Researcher: The target is a DUF2577 domain-containing protein from Agathobaculum: MPDLVEMIKQIAADVYDAKAPMEICYGTVQSLSPFKIRLDQKKTFGKEYFIVRYGTTTQSFEVGDELILIRMQGGQQWLILDRKGAL

The starting design is a 91-residue minibinder: SEEIYRRLEKIIEILKKLVKKAKEAKTFEELREALKGFKEAEAELASVIMTIAKSPEPVSKKEIKALEEITKLMKEFGDVAFEKFEELMAQ

Co-folded model of the target and the binder:
Amino acid sequence: MPDLVEMIKQIAADVYDAKAPMEICYGTVQSLSPFKIRLDQKKTFGKEYFIVRYGTTTQSFEVGDELILIRMQGGQQWLILDRKGAL
Amino acid sequence: SEEIYRRLEKIIEILKKLVKKAKEAKTFEELREALKGFKEAEAELASVIMTIAKSPEPVSKKEIKALEEITKLMKEFGDVAFEKFEELMAQ
Repeated sequence: MPDLVEMIKQIAADVYDAKAPMEICYGTVQSLSPFKIRLDQKKTFGKEYFIVRYGTTTQSFEVGDELILIRMQGGQQWLILDRKGAL
Repeated sequence: SEEIYRRLEKIIEILKKLVKKAKEAKTFEELREALKGFKEAEAELASVIMTIAKSPEPVSKKEIKALEEITKLMKEFGDVAFEKFEELMAQ
């Protein structure tokens, strides 16, 4: 059982981590060759930052497609869930 | 699928209870328990997300809406937990 000081340090770390949870967000396909996605904060990321769903590839997309994304915990990877606007 | 949606709805209900638990915490131990529950909810969400990633079916509007609600609740939990932590530290 940790002492009080160690418990407080663990709680502080856990609180800090809870401020950056997994979240749904949106991006736009900027280019395909190379594959680049622009996110809401106007930053552009290459393909190494993205995970695609089973059975899809970057070839499944077109420039200008709006994407539904999940930012994974840690903020360094996104899962591409689907294209937005297939209503 | 309906199973994915049910898992997401369960996460929503758990997160609502966790927000309340963090708000009502009176001790570091109670806040720690809320944070433990939050980590468990995050793990279940990650598992559901991986299930979605392995499925070839389009993500439904209900699933998207549930994920948006989860994001809102998780952000709320983080704010509440931080605020409670600062409150307890000031005592």

Where do they meet?

Modeller: All structures and binding effects here are computed, and none is measured. The binder's second and third helices cover a helical stretch of the target that includes I8, I11, V15 and A18. They continue past target P21 and M22 to a hydrophobic strand surface formed by I24, I68, L79 and L81. The loop between these binder helices lies beside target R53 and Y54.

Researcher: What does I to F at position 64, in the binder's third helix, do?

Modeller: Predicted binding is stronger. Isoleucine contacts target I24 and I68, while phenylalanine keeps both and also reaches L81 and L87. The larger ring probably fills this hydrophobic patch better, although binder E68 and T71 lose their hydrogen bonds to the target. This mutant becomes the best design so far.

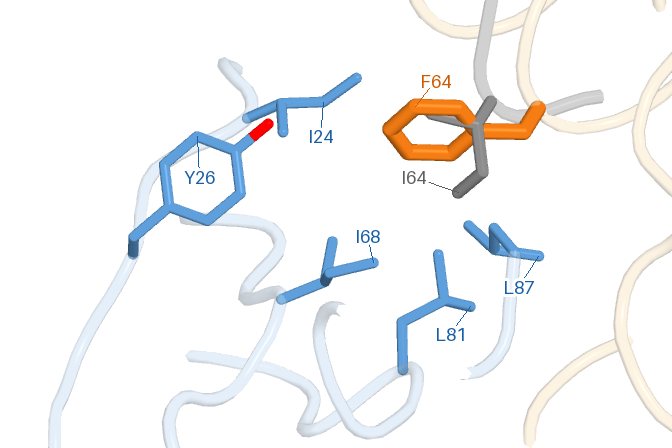
I to F at position 64, with the old side chain in gray, the new one in orange, and target I24, I68, L81 and L87 in blue. The close-ups each come from a single predicted structure, whose polar contacts are dashed; the text counts only contacts that most of the models share.

Researcher: And adding P to F at position 56 with E to D at position 57, in the loop?

Modeller: The prediction hardly moves, so neither is kept. Phenylalanine rests against target Y54 as proline does. Position 57 hydrogen-bonds to target R53 through its backbone, which may explain why a shorter side chain makes little difference.

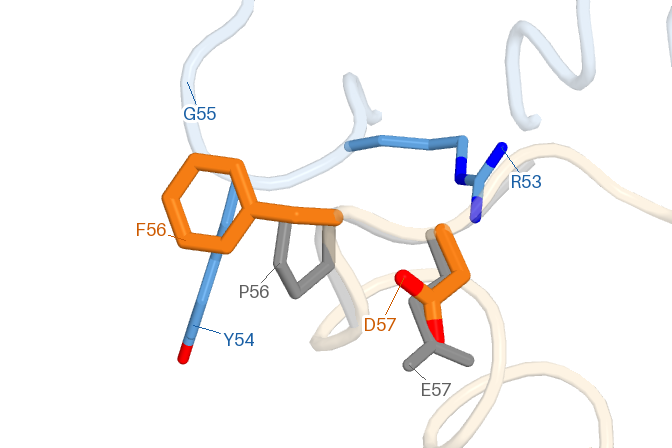
P to F at position 56 and E to D at position 57, beside target R53 and Y54.

Researcher: How about R to I at position 32 with A to F at position 53, both in the second helix?

Modeller: The modelled interface deteriorates. Isoleucine preserves arginine's contacts with target M7 and I11. Phenylalanine spreads over target I51, V52 and R53, but alanine's backbone hydrogen bond with target Y54 disappears. The ring may displace the backbone, though either substitution could be responsible.

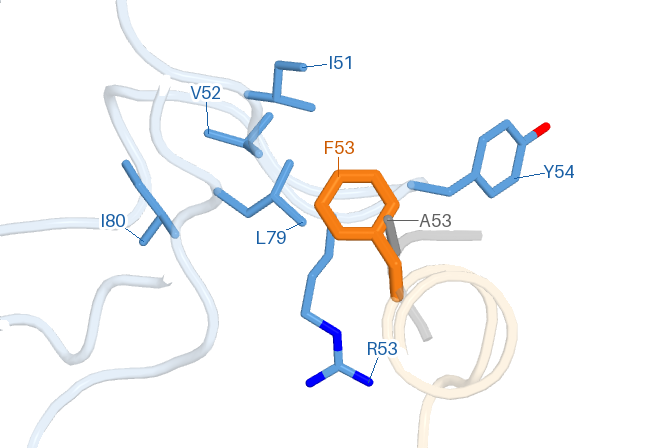
A to F at position 53, with target I51, V52, R53, Y54 and L79.

Researcher: What about A to P at position 53 with K to V at position 75, in the third helix?

Modeller: That is a predicted loss. Proline retains the bond with target Y54 and the contact with L79, and adds I51. Position 75 only grazes target P21 either way. The contacts don't explain the result, although both new residues are generally less favorable in helices.

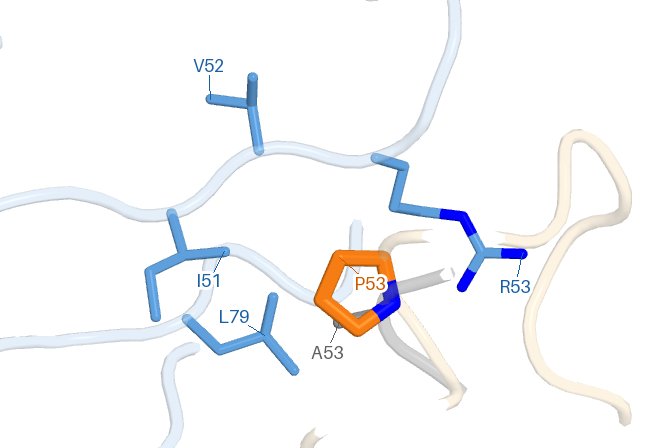
A to P at position 53, near target I51 and L79.

Researcher: And F to Y at position 28 with K to E at position 39, along the second helix?

Modeller: Predicted binding stays about level, and neither is adopted. Both rings cover target I8 and I11. Glutamate gives up lysine's salt bridge with target D14, while binder R32 gains a hydrogen bond to target Q10. The bridge may contribute little, or its loss may be offset.

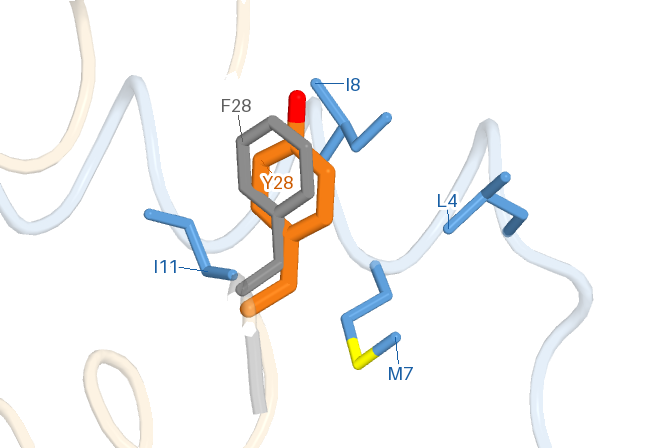
F to Y at position 28, beside target I8 and I11.

Researcher: In the same helix, what comes of R to L at position 32 with L to V at position 35?

Modeller: This mutant is expected to be a weaker binder. Position 32 still meets target M7 and I11, but the shorter valine at 35 loses target I11 and V15, keeping only D14. Binder F77 and F85 also lose target A18 and V15, respectively. Looser packing around the target helix is a plausible cause.

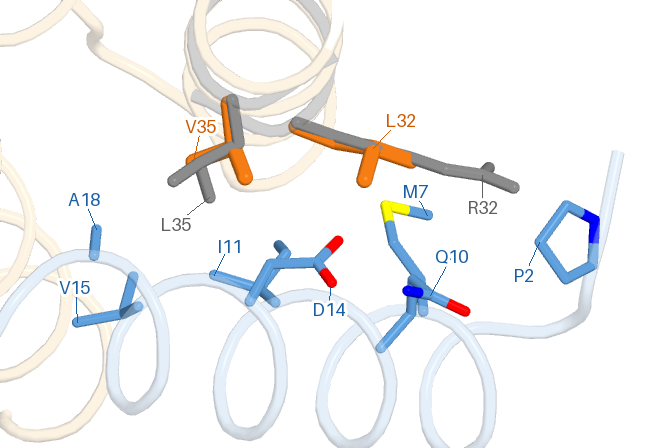
R to L at position 32 and L to V at position 35, with target M7, I11, D14 and V15.

Researcher: What about E to N at position 42, in the second helix, with F to L at position 64?

Modeller: The pair is predicted to diminish binding. Asparagine makes only marginal contact with target Q73, where glutamate sits more closely. Leucine holds target I68 but lets go of I24, L81 and L87. The hydrogen bonds from binder E68 and T71 return, apparently without making up the difference.

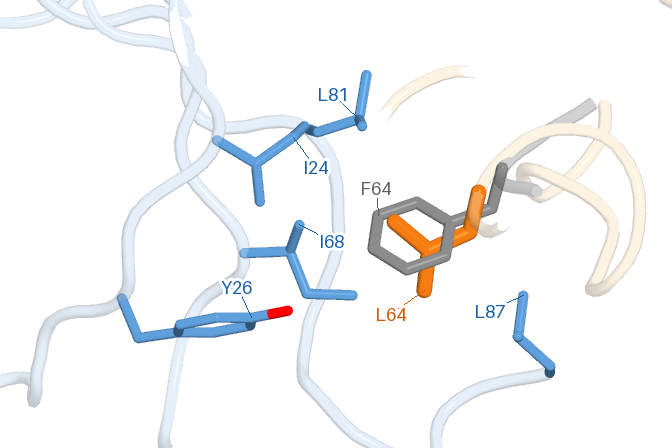
F to L at position 64, among target I24, I68, L81 and L87.

Researcher: How does A to Q at position 53 with P to T at position 56 fare?

Modeller: It brings a predicted gain, and both join F64 in the best design so far. Glutamine keeps the backbone bond with target Y54 and the L79 contact, lies against I51 and Y54, and hydrogen-bonds to the backbone of V52. Threonine touches target Y54 as proline does. An amide seems well suited to this exposed target backbone, but the two effects are not separated.

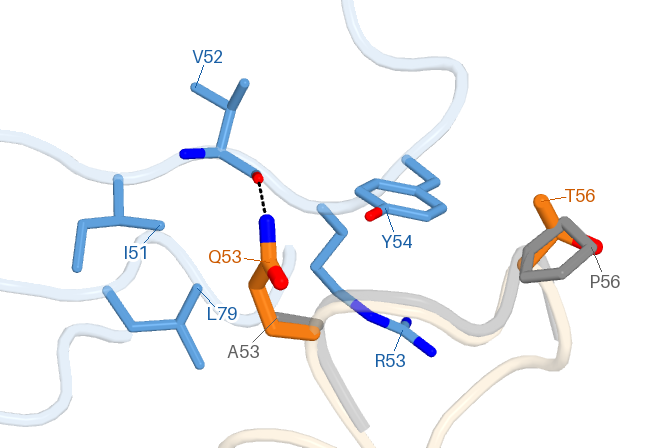
A to Q at position 53 and P to T at position 56, with target I51, V52, Y54 and L79.

Researcher: What does E to S at position 42 do by itself?

Modeller: Predicted binding is essentially unchanged, so glutamate stays. In this design it only brushes target Q73, and serine has no lasting contact, suggesting a peripheral position.

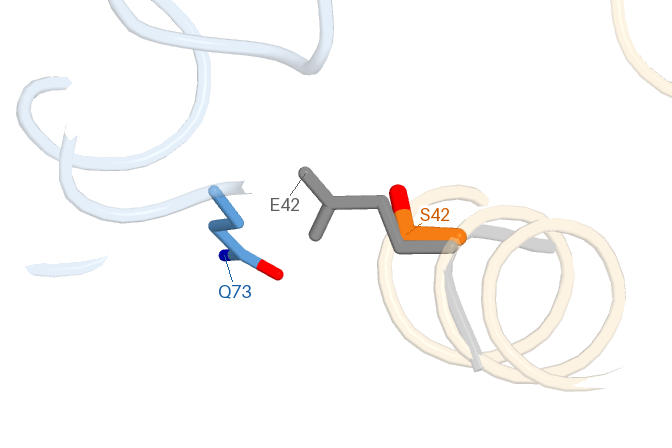
E to S at position 42, near target Q73.

Researcher: And F to V at position 64 with F to L at position 85, both in the third helix?

Modeller: Predicted binding is weaker. Of the strand patch and its edge, valine retains only target L87. Leucine at 85 keeps target A12 and V15 but loses I8 and I11. Hydrophobic coverage shrinks at both ends of the interface, which probably outweighs the hydrogen bonds regained by binder E68 and T71.

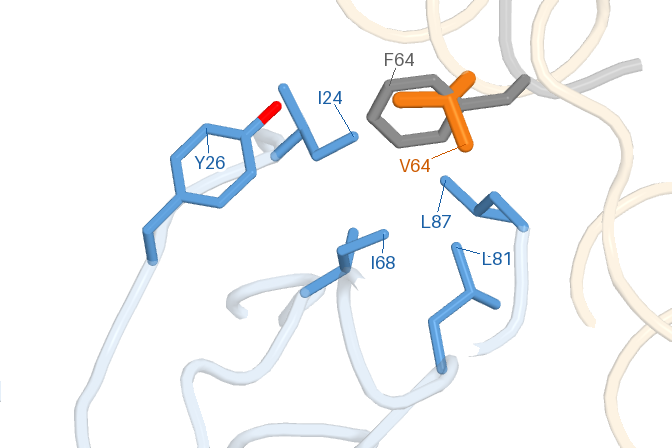
F to V at position 64, with target I24, I68, L81 and L87.

Researcher: What happens with R to L at position 32 and F to A at position 64?

Modeller: There is a large predicted loss. Leucine maintains the contacts with target M7 and I11, whereas alanine scarcely reaches I24 and L87 and leaves I68 and L81 altogether. Several contacts elsewhere shift too. A methyl group likely leaves the ring's space unfilled, though a cost from L32 cannot be excluded.

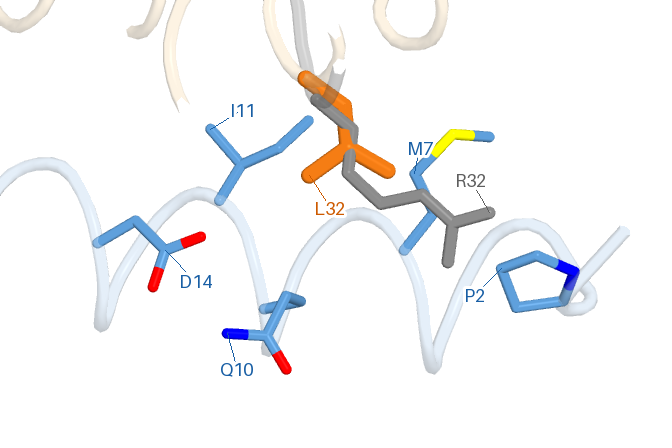
R to L at position 32, beside target M7, Q10 and I11.

Researcher: How about F to W at position 77, in the third helix?

Modeller: The substitution is predicted to diminish binding. Phenylalanine sits against target A18, while the bulkier tryptophan only skims it. The larger ring presumably cannot settle into the same space, so added size does not guarantee added contact.

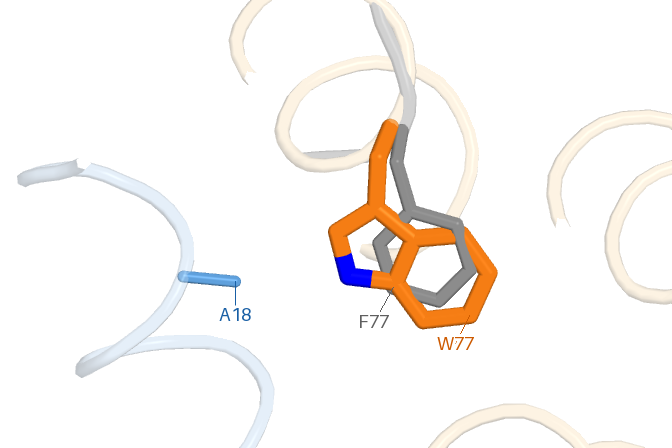
F to W at position 77, next to target A18.

Researcher: And I to L at position 49, in the second helix?

Modeller: The modelled outcome is much the same, and isoleucine remains. Leucine adds target M22, I70 and L79 to the existing M72 contact, yet shows no clear benefit. Either hydrophobic shape seems acceptable.

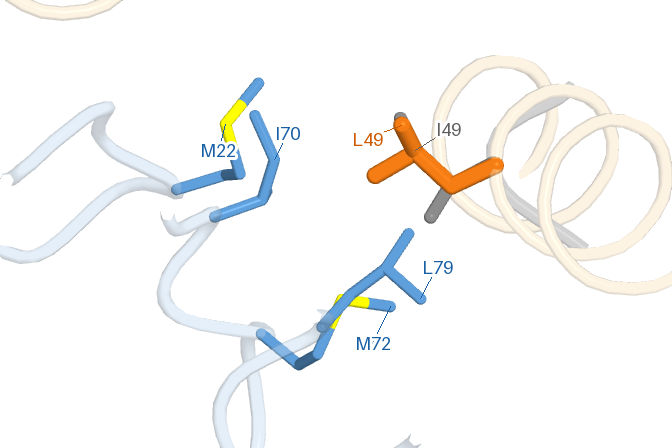
I to L at position 49, among target M22, I70, M72 and L79.

Researcher: What does F to Y at position 28 do alone?

Modeller: It is predicted to be about neutral and is not carried forward. Tyrosine covers target I8 and I11 just as phenylalanine does, so the hydroxyl appears to add little. Elsewhere, binder F82 gains target K19 and binder M89 loses target I8.

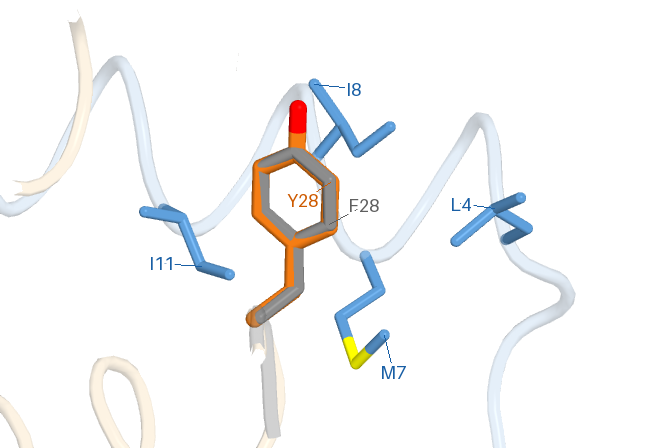
F to Y at position 28, with target L4, M7, I8 and I11.

Researcher: What about E to R at position 68 with M to N at position 74, in the third helix?

Modeller: The modelled interface improves, making this the best design so far. Asparagine keeps methionine's contact with target P21 and adds a hydrogen bond to the backbone of M22. Arginine only grazes target I24 and Y26, whereas glutamate rests on I24. Binder A46, I49 and L67 gain hydrophobic contacts, while F64 loses target L81. The new hydrogen bond is a plausible cause, though this pair alone cannot establish that.

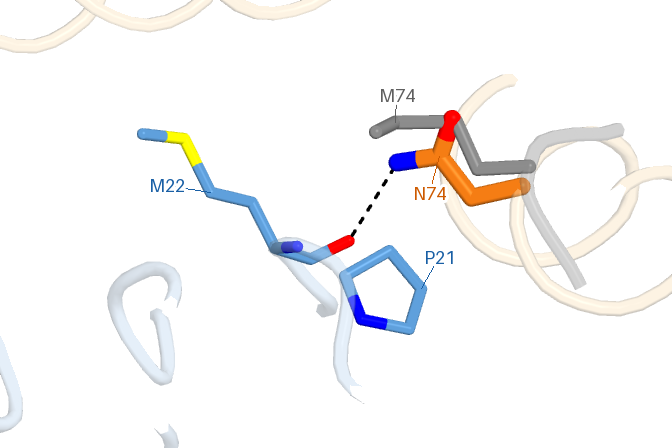
M to N at position 74, beside target P21 and M22.

Researcher: And F to V at position 64 with L to I at position 67, a helical turn away?

Modeller: Expect a weaker binder. Isoleucine keeps leucine's contact with target I24 and adds I70, but valine has only a tenuous hold on I24 and I68 and loses L87. Extra contact nearby does not seem to replace the aromatic ring.

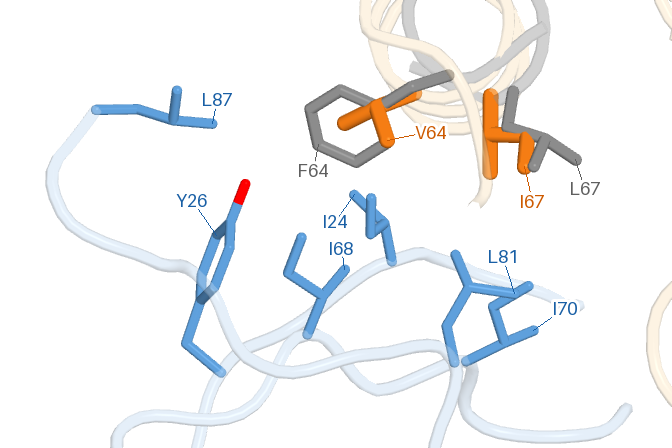
F to V at position 64 and L to I at position 67, with target I24, I68, I70 and L87.

Researcher: What does R to E at position 68, restoring the starting residue, do?

Modeller: Predicted binding holds about steady, so arginine stays. Both side chains sit at the fringe of target I24 and Y26. Since reversing the charge matters so little, N74 probably accounts for the earlier gain.

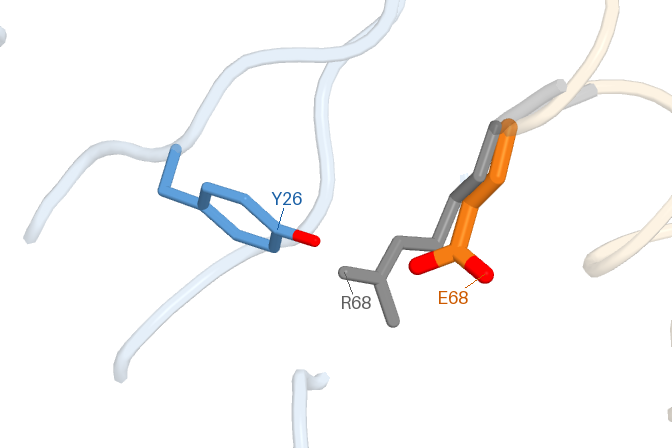
R to E at position 68, near target Y26.

Researcher: Which design is best overall?

Modeller: It combines A to Q at position 53, P to T at position 56, I to F at position 64, E to R at position 68 and M to N at position 74. Its modelled interface is confident, and its predicted binding is far stronger than the starting design's: SEEIYRRLEKIIEILKKLVKKAKEAKTFEELREALKGFKEAEAELASVIMTIQKSTEPVSKKEFKALREITKLNKEFGDVAFEKFEELMAQ

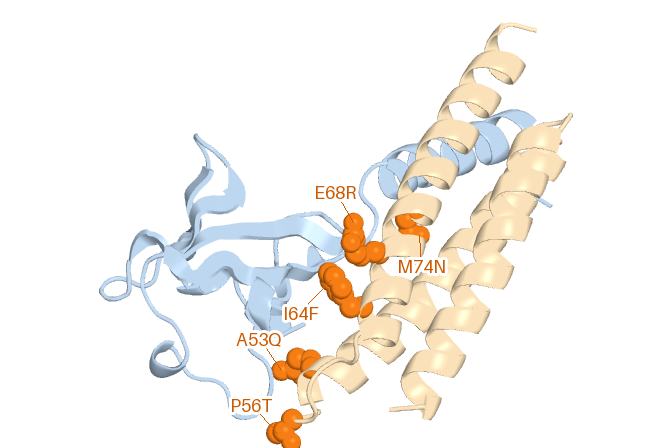
The final complex, with the target in pale blue, the binder in pale orange and the side chains that differ from the start as orange spheres.

Researcher: What does this target want from a binder?

Modeller: The predictions favor hydrophobic coverage of both the target's strands and its helix, together with hydrogen bonds to its backbone. The clearest preference is phenylalanine at binder position 64, against target I24, I68 and L87. Along the target helix, they favor keeping binder F77 and probably L35 and F85, with either phenylalanine or tyrosine at 28.

Where target backbone is accessible, they favor amides: asparagine at binder position 74 for target M22 and, less certainly, glutamine at 53 for target V52, accompanied by threonine at 56. Binder position 49 accepts isoleucine or leucine, and charge at 42 and 68 seems to matter little.

They argue against smaller side chains at 64 and tryptophan at 77. On the evidence of paired substitutions only, they also discourage shrinking 35 or 85, placing phenylalanine or proline at 53, and replacing R32 with leucine or isoleucine.